Researcher: The target is a phosphopantetheine-binding protein from Actinomycetes: MAQNTEIGENTTSSTSSPDIGARVRDVVGSLVPGGRREVETGDQLTDLGFDSLGTLELAMALETEFDLGEVPEGQAVEMATVGDIEKLVSSLIGPTAAPGPQ

The starting nanobody, numbered sequentially along its chain, is: QVQLQESGGGSVQAGGSLRLSCVASGSTSGILFMDWYRQAPGKQRELVAGIDGRGNTYYGDFVKGRFTISRDNAKNTVYLQMDSLKPEDTAVYYCAALAFRGGRPPGFYWGHGTQVTVSS

Modelled complex:
Amino acid sequence: MAQNTEIGENTTSSTSSPDIGARVRDVVGSLVPGGRREVETGDQLTDLGFDSLGTLELAMALETEFDLGEVPEGQAVEMATVGDIEKLVSSLIGPTAAPGPQ
Amino acid sequence: QVQLQESGGGSVQAGGSLRLSCVASGSTSGILFMDWYRQAPGKQRELVAGIDGRGNTYYGDFVKGRFTISRDNAKNTVYLQMDSLKPEDTAVYYCAALAFRGGRPPGFYWGHGTQVTVSS
């Protein structure tokens, strides 16, 4: 029997919730070349001015912000749009499918 | 890990054209971007062009309009078509890839470079 009564588990966050997407957009926007700006899920990173180096910096910032796990070897990954990043982050935050048997 | 092999460099007169190729091999499923960089003697290495996995491209300010990057979807190969070449384009051209490395965050892999020489 695990802990028990940690009421903090009563959070509204989920892996696909707007809260995660908004946090991703904030990190992306803070790293836009040329200065911070608001970004939208449909924006392409190249249209925002990201090249490969900027995208590497963004990936590192996302890893820090969300404490991300590792990408499985061989998994195809895309980081072309902000939405691709939202999906990637949601998939790496950790399992939320079902609580383990406890 | 990713290995990159460039080809297509050589000598050409100003106004001419060359097409560079870069073939990626190894663990290529994690490649996010493939780029071309160049470095002339005494200058810093600079971005020429790059392409992501969906075919979106970007170009360095100085070469946009004369060079075109493209990708062969059936192979892990990118090309740099260089038209209207100028003596200032003389440099070693490097292929680079940003890629995930099995269980690691992404990092850069570099080819050995191919020389392009444009004579006036």
């Amino acid at each position: 029997m695990a802990q028990n009564t940690e009421i903090g588990e009563n959070t509204t966050s989920s892996t696909s919730s707007p809260d995660i997407g908004a946090r991703v957009r904030d990190v992306v926007g803070s790293l836009v070349p040329g200065g911070r700006r608001e970004v939208e899920t449909g924006d392409q990173l190249t249209d925002l001015g990201f090249d490969s180096l900027g995208t590497l910096e963004l990936a590192m910032a996302l890893e820090t912000e969300f404490d991300l796990g590792e990408v499985p070897e061989g998994q195809a990954v895309e980081m072309a749009t902000v939405g691709d990043i939202e999906k990637l982050v949601s998939s790496l935050i950790g399992p939320t499918a079902a609580p383990g048997p406890q | 890990q990713v290995q990159l092999q460039e080809s297509g460099g050589g000598s050409v007169q100003a106004g001419g054209s060359l097409r560079l190729s870069c073939v990626a091999s190894g663990s290529t499923s994690g490649i996010l971007f493939m780029d071309w960089y160049r470095q002339a003697p005494g200058k810093q290495r600079e971005l020429v062009a790059g392409i992501d996995g969906r075919g979106n491209t970007y170009y360095g300010d100085f070469v946009k309009g004369r060079f075109t990057i493209s990708r062969d979807n059936a192979k892990n190969t990118v090309y740099l078509q260089m038209d209207s070449l100028k003596p200032e384009d003389t440099a070693v051209y490097y292929c680079a890839a940003l890629a995930f490395r099995g269980g690691r965050p992404p990092g850069f892999y570099w080819g050995h470079g191919t020389q392009v020489t444009v004579s006036s």

Where does it sit?

Modeller: It covers the target's helical stretch around S52, T55 and L56 and the loop around V71, V77 and E78, using all three CDRs. Every structure and outcome here comes from computation, with nothing measured in a lab.

Researcher: Is the candidate R54K/Y58L/L98W favourable or unfavourable for binding?

Modeller: Strongly unfavourable, by prediction. Binder R54 starts with salt bridges to target E78 and D84, Y58 hydrogen-bonds to the backbone of target S52, and L98 rests against target S52, T55 and L56. The candidate has no reliable pose, and no swap can be blamed individually.

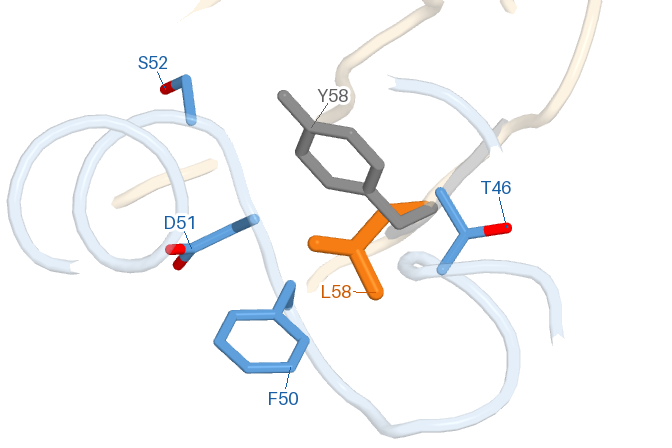
Y58L on the earlier pose near target T46, D51 and S52, with the old side chain gray, the new orange and target residues blue. Throughout, dashed lines are the polar contacts of just the one model drawn; only those that persist from model to model count as bonds in the text.

Researcher: True or false: F108G would boost affinity.

Modeller: False; predicted affinity drops sharply. This CDR3 ring covers target S52, L53 and L56. Glycine removes that nonpolar cover and loosens the backbone, and no convincing complex emerges.

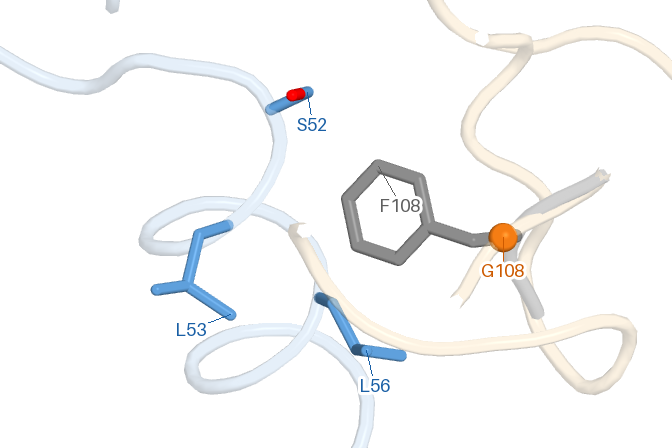
F108G on the earlier pose, beside target S52, L53 and L56.

Researcher: Is F108A an upgrade over the working design?

Modeller: No, it's a large predicted downgrade, again without a dependable pose. Alanine is less flexible than glycine yet also fails, which suggests the ring's bulk against the target leucines is what matters.

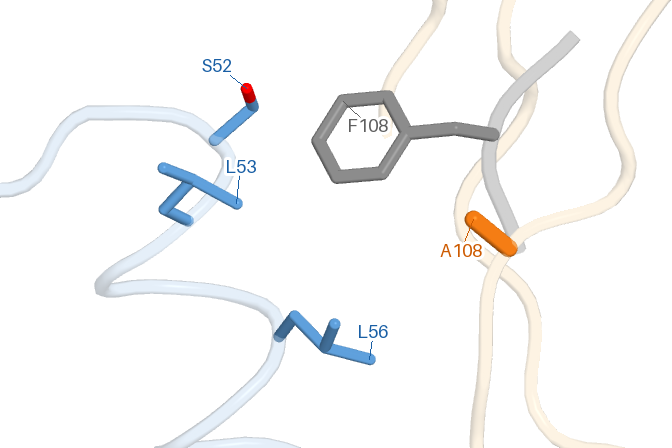
F108A beside target S52, L53 and L56.

Researcher: True or false: F100Y binds less tightly than the working design.

Modeller: False; it is predicted to bind more tightly and becomes the working design. Both rings lie against target V71 and V77, so the contacts don't explain the gain from adding a hydroxyl.

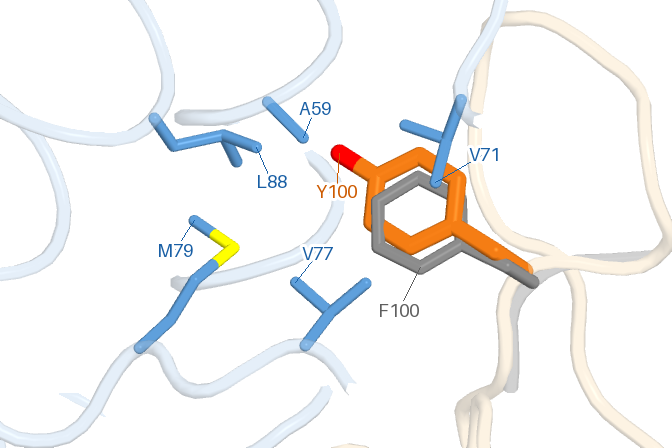
F100Y near target V71, V77 and M79.

Researcher: Could L98Y boost binding?

Modeller: No, it is expected to reduce binding greatly. The CDR3 leucine fits against target S52, T55 and L56, while tyrosine leaves the placement uncertain. A long, rigid ring may not fit against that helix.

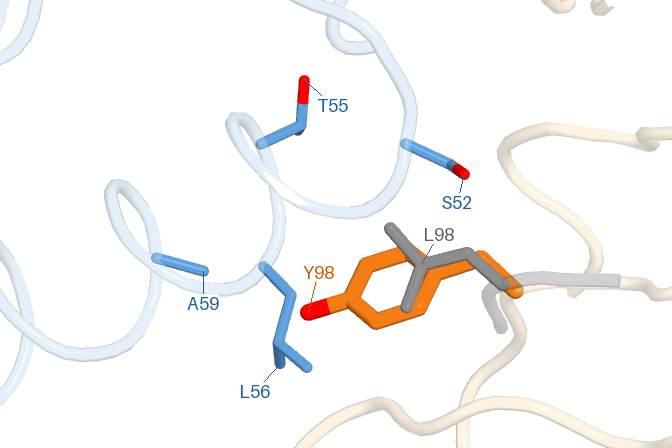
L98Y on the earlier pose, near target S52, T55 and L56.

Researcher: Which binds more tightly, G102R or the working design?

Modeller: The working design, as modelled. Binder G102 grazes target E70, V71 and E73. Arginine might seem suited to those glutamates, but it only brushes E70 and forms no salt bridge.

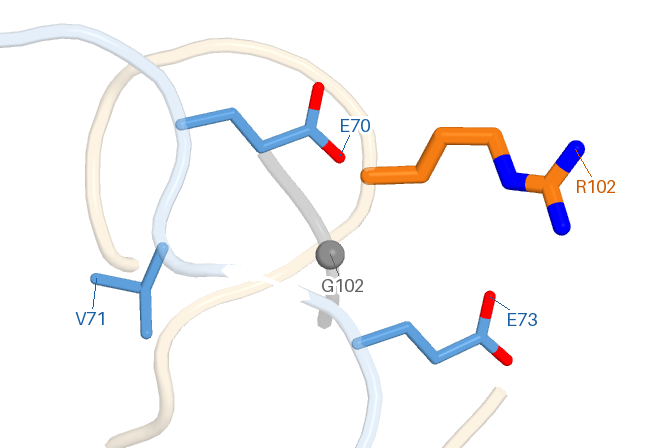
G102R near target E70, V71 and E73.

Researcher: Is F33K favourable or unfavourable?

Modeller: It's computed to be very unfavourable. The CDR1 phenylalanine lies on target S52 and T55, and lysine yields no trustworthy pose. Putting a charge where a flat ring shields the helix is plausibly costly.

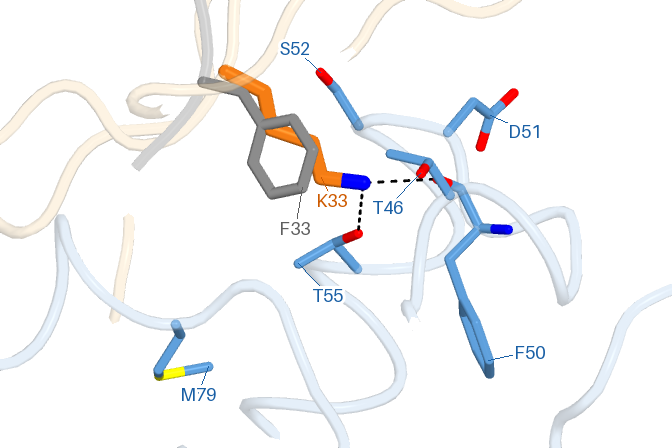
F33K near target D51, S52 and T55.

Researcher: True or false: D52T/R54Y/L98A would raise affinity.

Modeller: False; predicted affinity falls steeply. Binder D52 only skims target T46 and A80, but tyrosine cannot replace R54's salt bridges, and alanine offers the helix much less surface than L98. Any of the three could contribute, and the complex is too uncertain to tell.

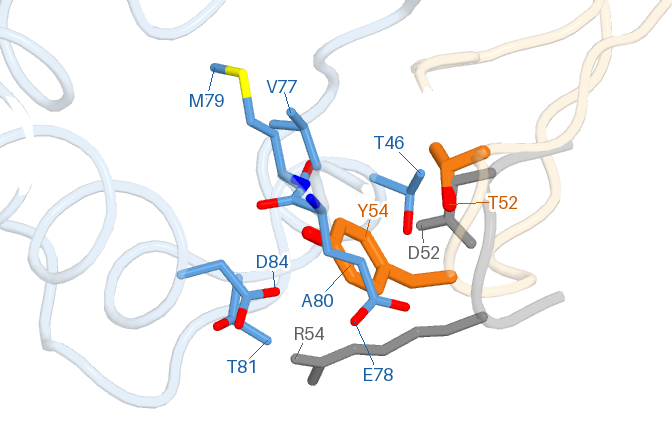
R54Y and D52T on the earlier pose, near target T46, E78, A80 and D84.

Researcher: Is G103D an upgrade?

Modeller: No, the model makes it a major downgrade. Binder G103 lightly touches target E70 and V71, whereas aspartate keeps no consistent contact. In CDR1, S29 also loses its hydrogen bond to the backbone of target G74, and L32 leaves target M79. Repulsion from E70 or an altered loop shape could be responsible.

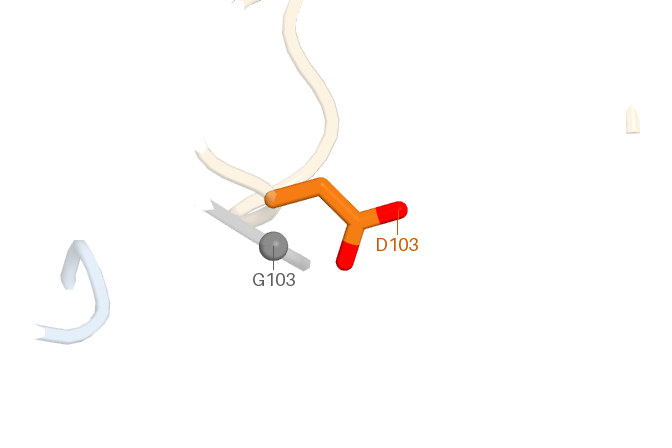
G103D, with no target residue close enough to be drawn.

Researcher: True or false: I31R/R104Y/F108Y binds less tightly than the working design.

Modeller: True, far less tightly in the prediction, with no settled pose. Binder I31 hardly meets target V77, but R104 lies against target E63 and E70, and F108 covers the leucines. Losing a positive charge beside glutamates or adding a hydroxyl beside leucines could hurt, though neither is tested alone.

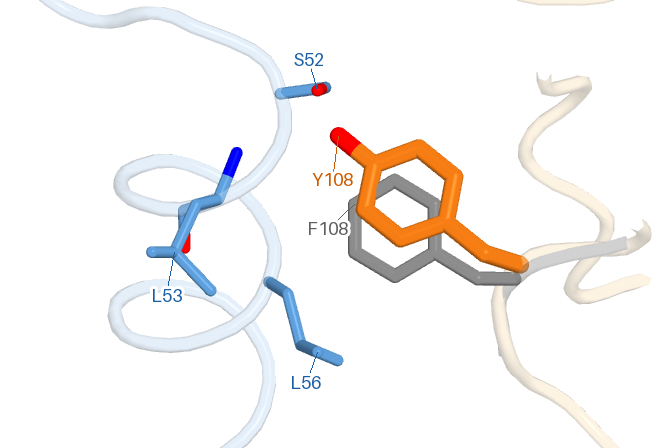
F108Y on the earlier pose, beside target S52, L53 and L56.

Researcher: Could G30K/L32P/L98T strengthen binding?

Modeller: No, it is predicted to weaken it severely. Binder G30 just reaches target Q75, L32 nestles against target V77 and M79, and L98 meets the helix. Proline constrains CDR1 and threonine is shorter and more polar than leucine, but the unreliable pose leaves the cause open.

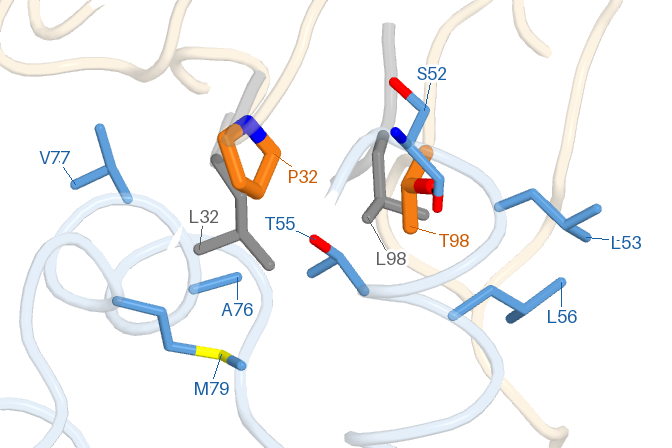
L98T and L32P near target T55, L56, V77 and M79.

Researcher: Which binds more tightly, P106V or the working design?

Modeller: The working design, by a wide computed margin. Binder P106 sits against target L56 and A59. Valine is also nonpolar yet gives no credible pose, so proline's ring may be holding CDR3 in shape.

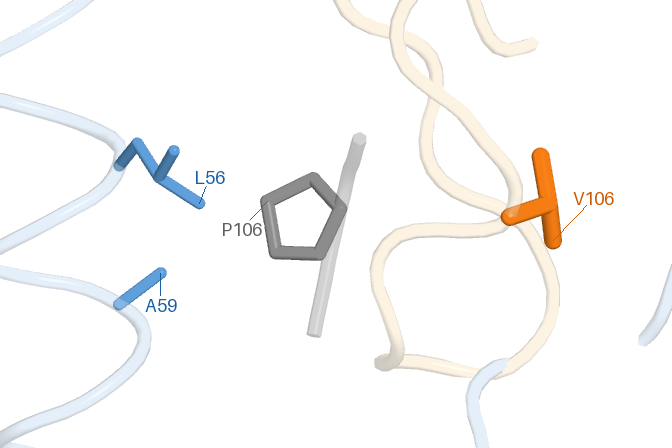
P106V on the earlier pose, beside target L56 and A59.

Researcher: Is D35F/P105K/P106L favourable or unfavourable?

Modeller: Heavily unfavourable in the model, which cannot place it with confidence. It removes binder D35's hydrogen bond to target S52, along with the prolines resting on target M60, L56 and A59. Replacing P106 is already costly alone, so this says little about the other swaps.

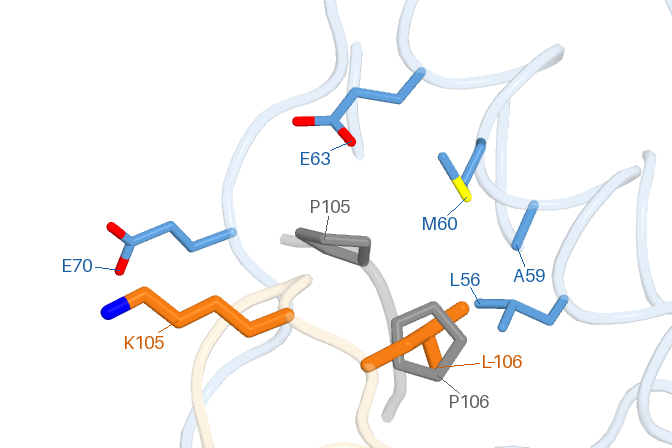
P106L and P105K on the earlier pose, near target L56, A59, M60 and E63.

Researcher: True or false: G102Y would improve affinity.

Modeller: False; predicted affinity goes down. Of glycine's light contacts with target E70, V71 and E73, tyrosine retains only E73. As with arginine, bulk buys no packing, so this position may prefer glycine's small size or flexibility.

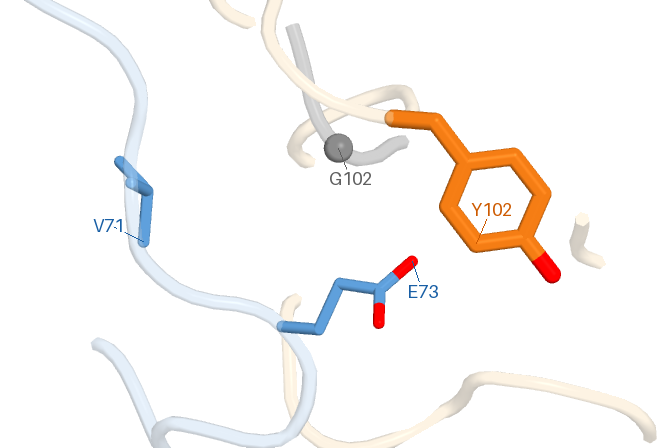
G102Y near target V71 and E73.

Researcher: Is L98R an upgrade?

Modeller: No, it's a steep predicted downgrade, with no clear binding pose. Arginine would bring a long, charged side chain to the spot where leucine meets target S52, T55 and L56, probably a poor match in both shape and polarity.

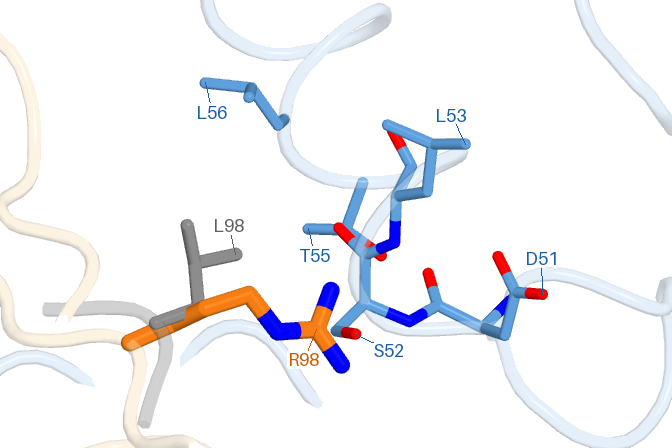
L98R on the earlier pose, near target S52, T55 and L56.

Researcher: True or false: L98M binds less tightly than the working design.

Modeller: True, it is modelled as much weaker. Methionine still touches target T55 and L56, but loses S52, and the binder shifts. Since even this conservative swap suffers, leucine's branched shape seems to matter as well as its hydrophobicity.

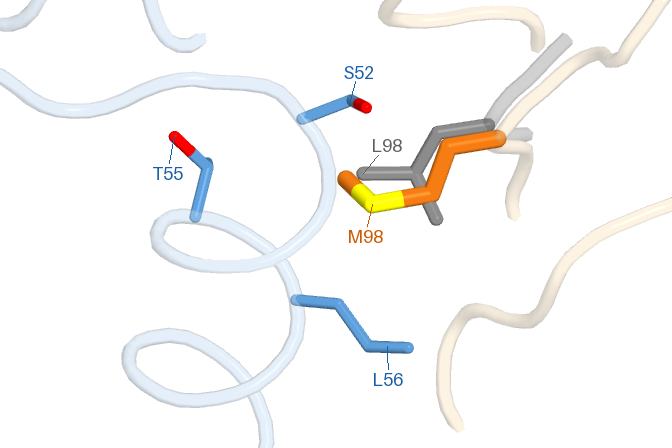
L98M beside target S52, T55 and L56.

Researcher: Could I31F/Y100F/P105R boost binding?

Modeller: Yes, it is predicted to, and it becomes the working design. Binder R105 keeps proline's contact with target M60 and adds a salt bridge to target E63. F100 stays on target V71 and V77, while F31 has no lasting contact, giving up isoleucine's faint touch on V77.

Elsewhere, binder S29 moves its hydrogen bond from the backbone of target G74 to that of Q75. Binder T28 and L32 pick up target E73 and E78 respectively, and F108 lets go of target L56. The salt bridge is an attractive explanation, but no candidate isolates it.

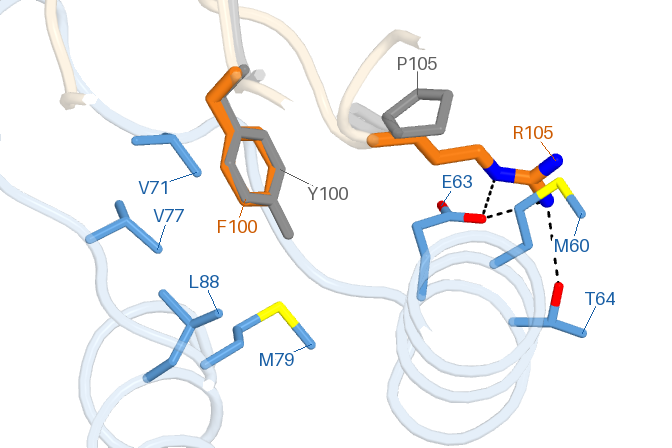
Y100F and P105R near target M60, E63, V71 and V77.

Researcher: Which binds more tightly, S29Q/F33Q/F100Q or the working design?

Modeller: The working design is predicted to, by far. Binder Q29 trades hydrogen bonds with the backbone of target Q75 and V77 for contact with E73. Q33 gains hydrogen bonds to target T55 and the F50 backbone but loses the ring's packing on D51 and T55. Q100 leaves the target valines for A76.

Binder L32 also slips off target E78 and M79, and binder D35 comes close to the like-charged target D51. The new polar contacts apparently cannot repay these combined costs.

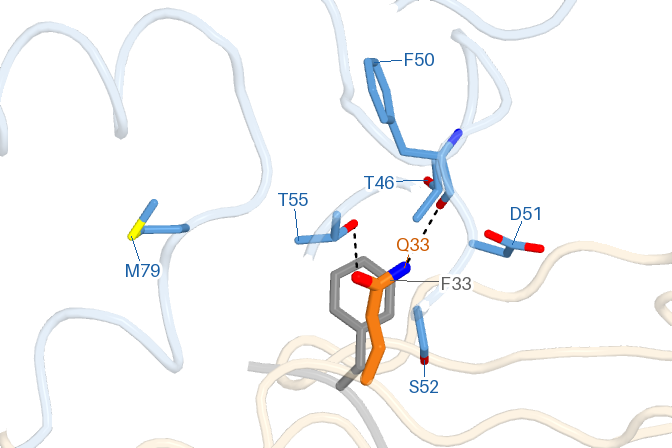
F33Q near target F50, D51, S52 and T55.

Researcher: Which design is best overall?

Modeller: The one carrying I31F/P105R, with position 100 back at phenylalanine. Its interface is confidently modelled, and its predicted binding is far better than the start's: QVQLQESGGGSVQAGGSLRLSCVASGSTSGFLFMDWYRQAPGKQRELVAGIDGRGNTYYGDFVKGRFTISRDNAKNTVYLQMDSLKPEDTAVYYCAALAFRGGRRPGFYWGHGTQVTVSS

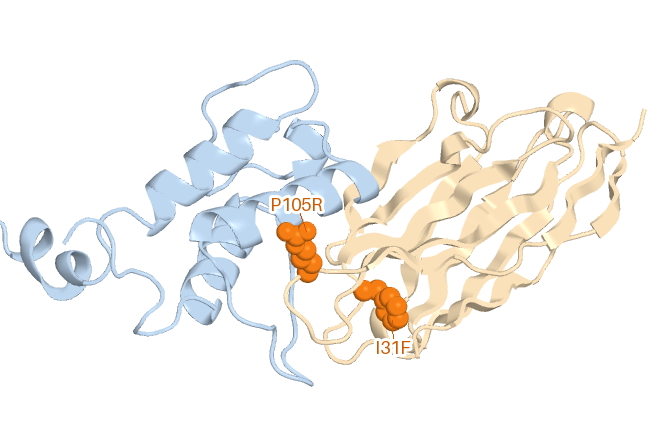
The whole final complex, target pale blue and binder pale orange, with side chains that differ from the start as orange spheres.

Researcher: What does this target want from a binder?

Modeller: The predictions favour a closely fitted nonpolar centre. On the target helix, that means leucine at binder position 98, proline at 106 and aromatic rings at 33 and 108. On the target loop around V71 and V77, it means phenylalanine or tyrosine at 100, with L32 alongside.

Around that centre, the best model pairs binder R54 with target D84, and binder R104 and R105 with target E63. Binder S29, D35, N56 and Y58 supply hydrogen bonds, though these polar positions are never tested singly. The predictions argue against reshaping L98, shrinking F108, putting charge in the centre, or replacing the glycines at 102 and 103 with bulky or acidic side chains.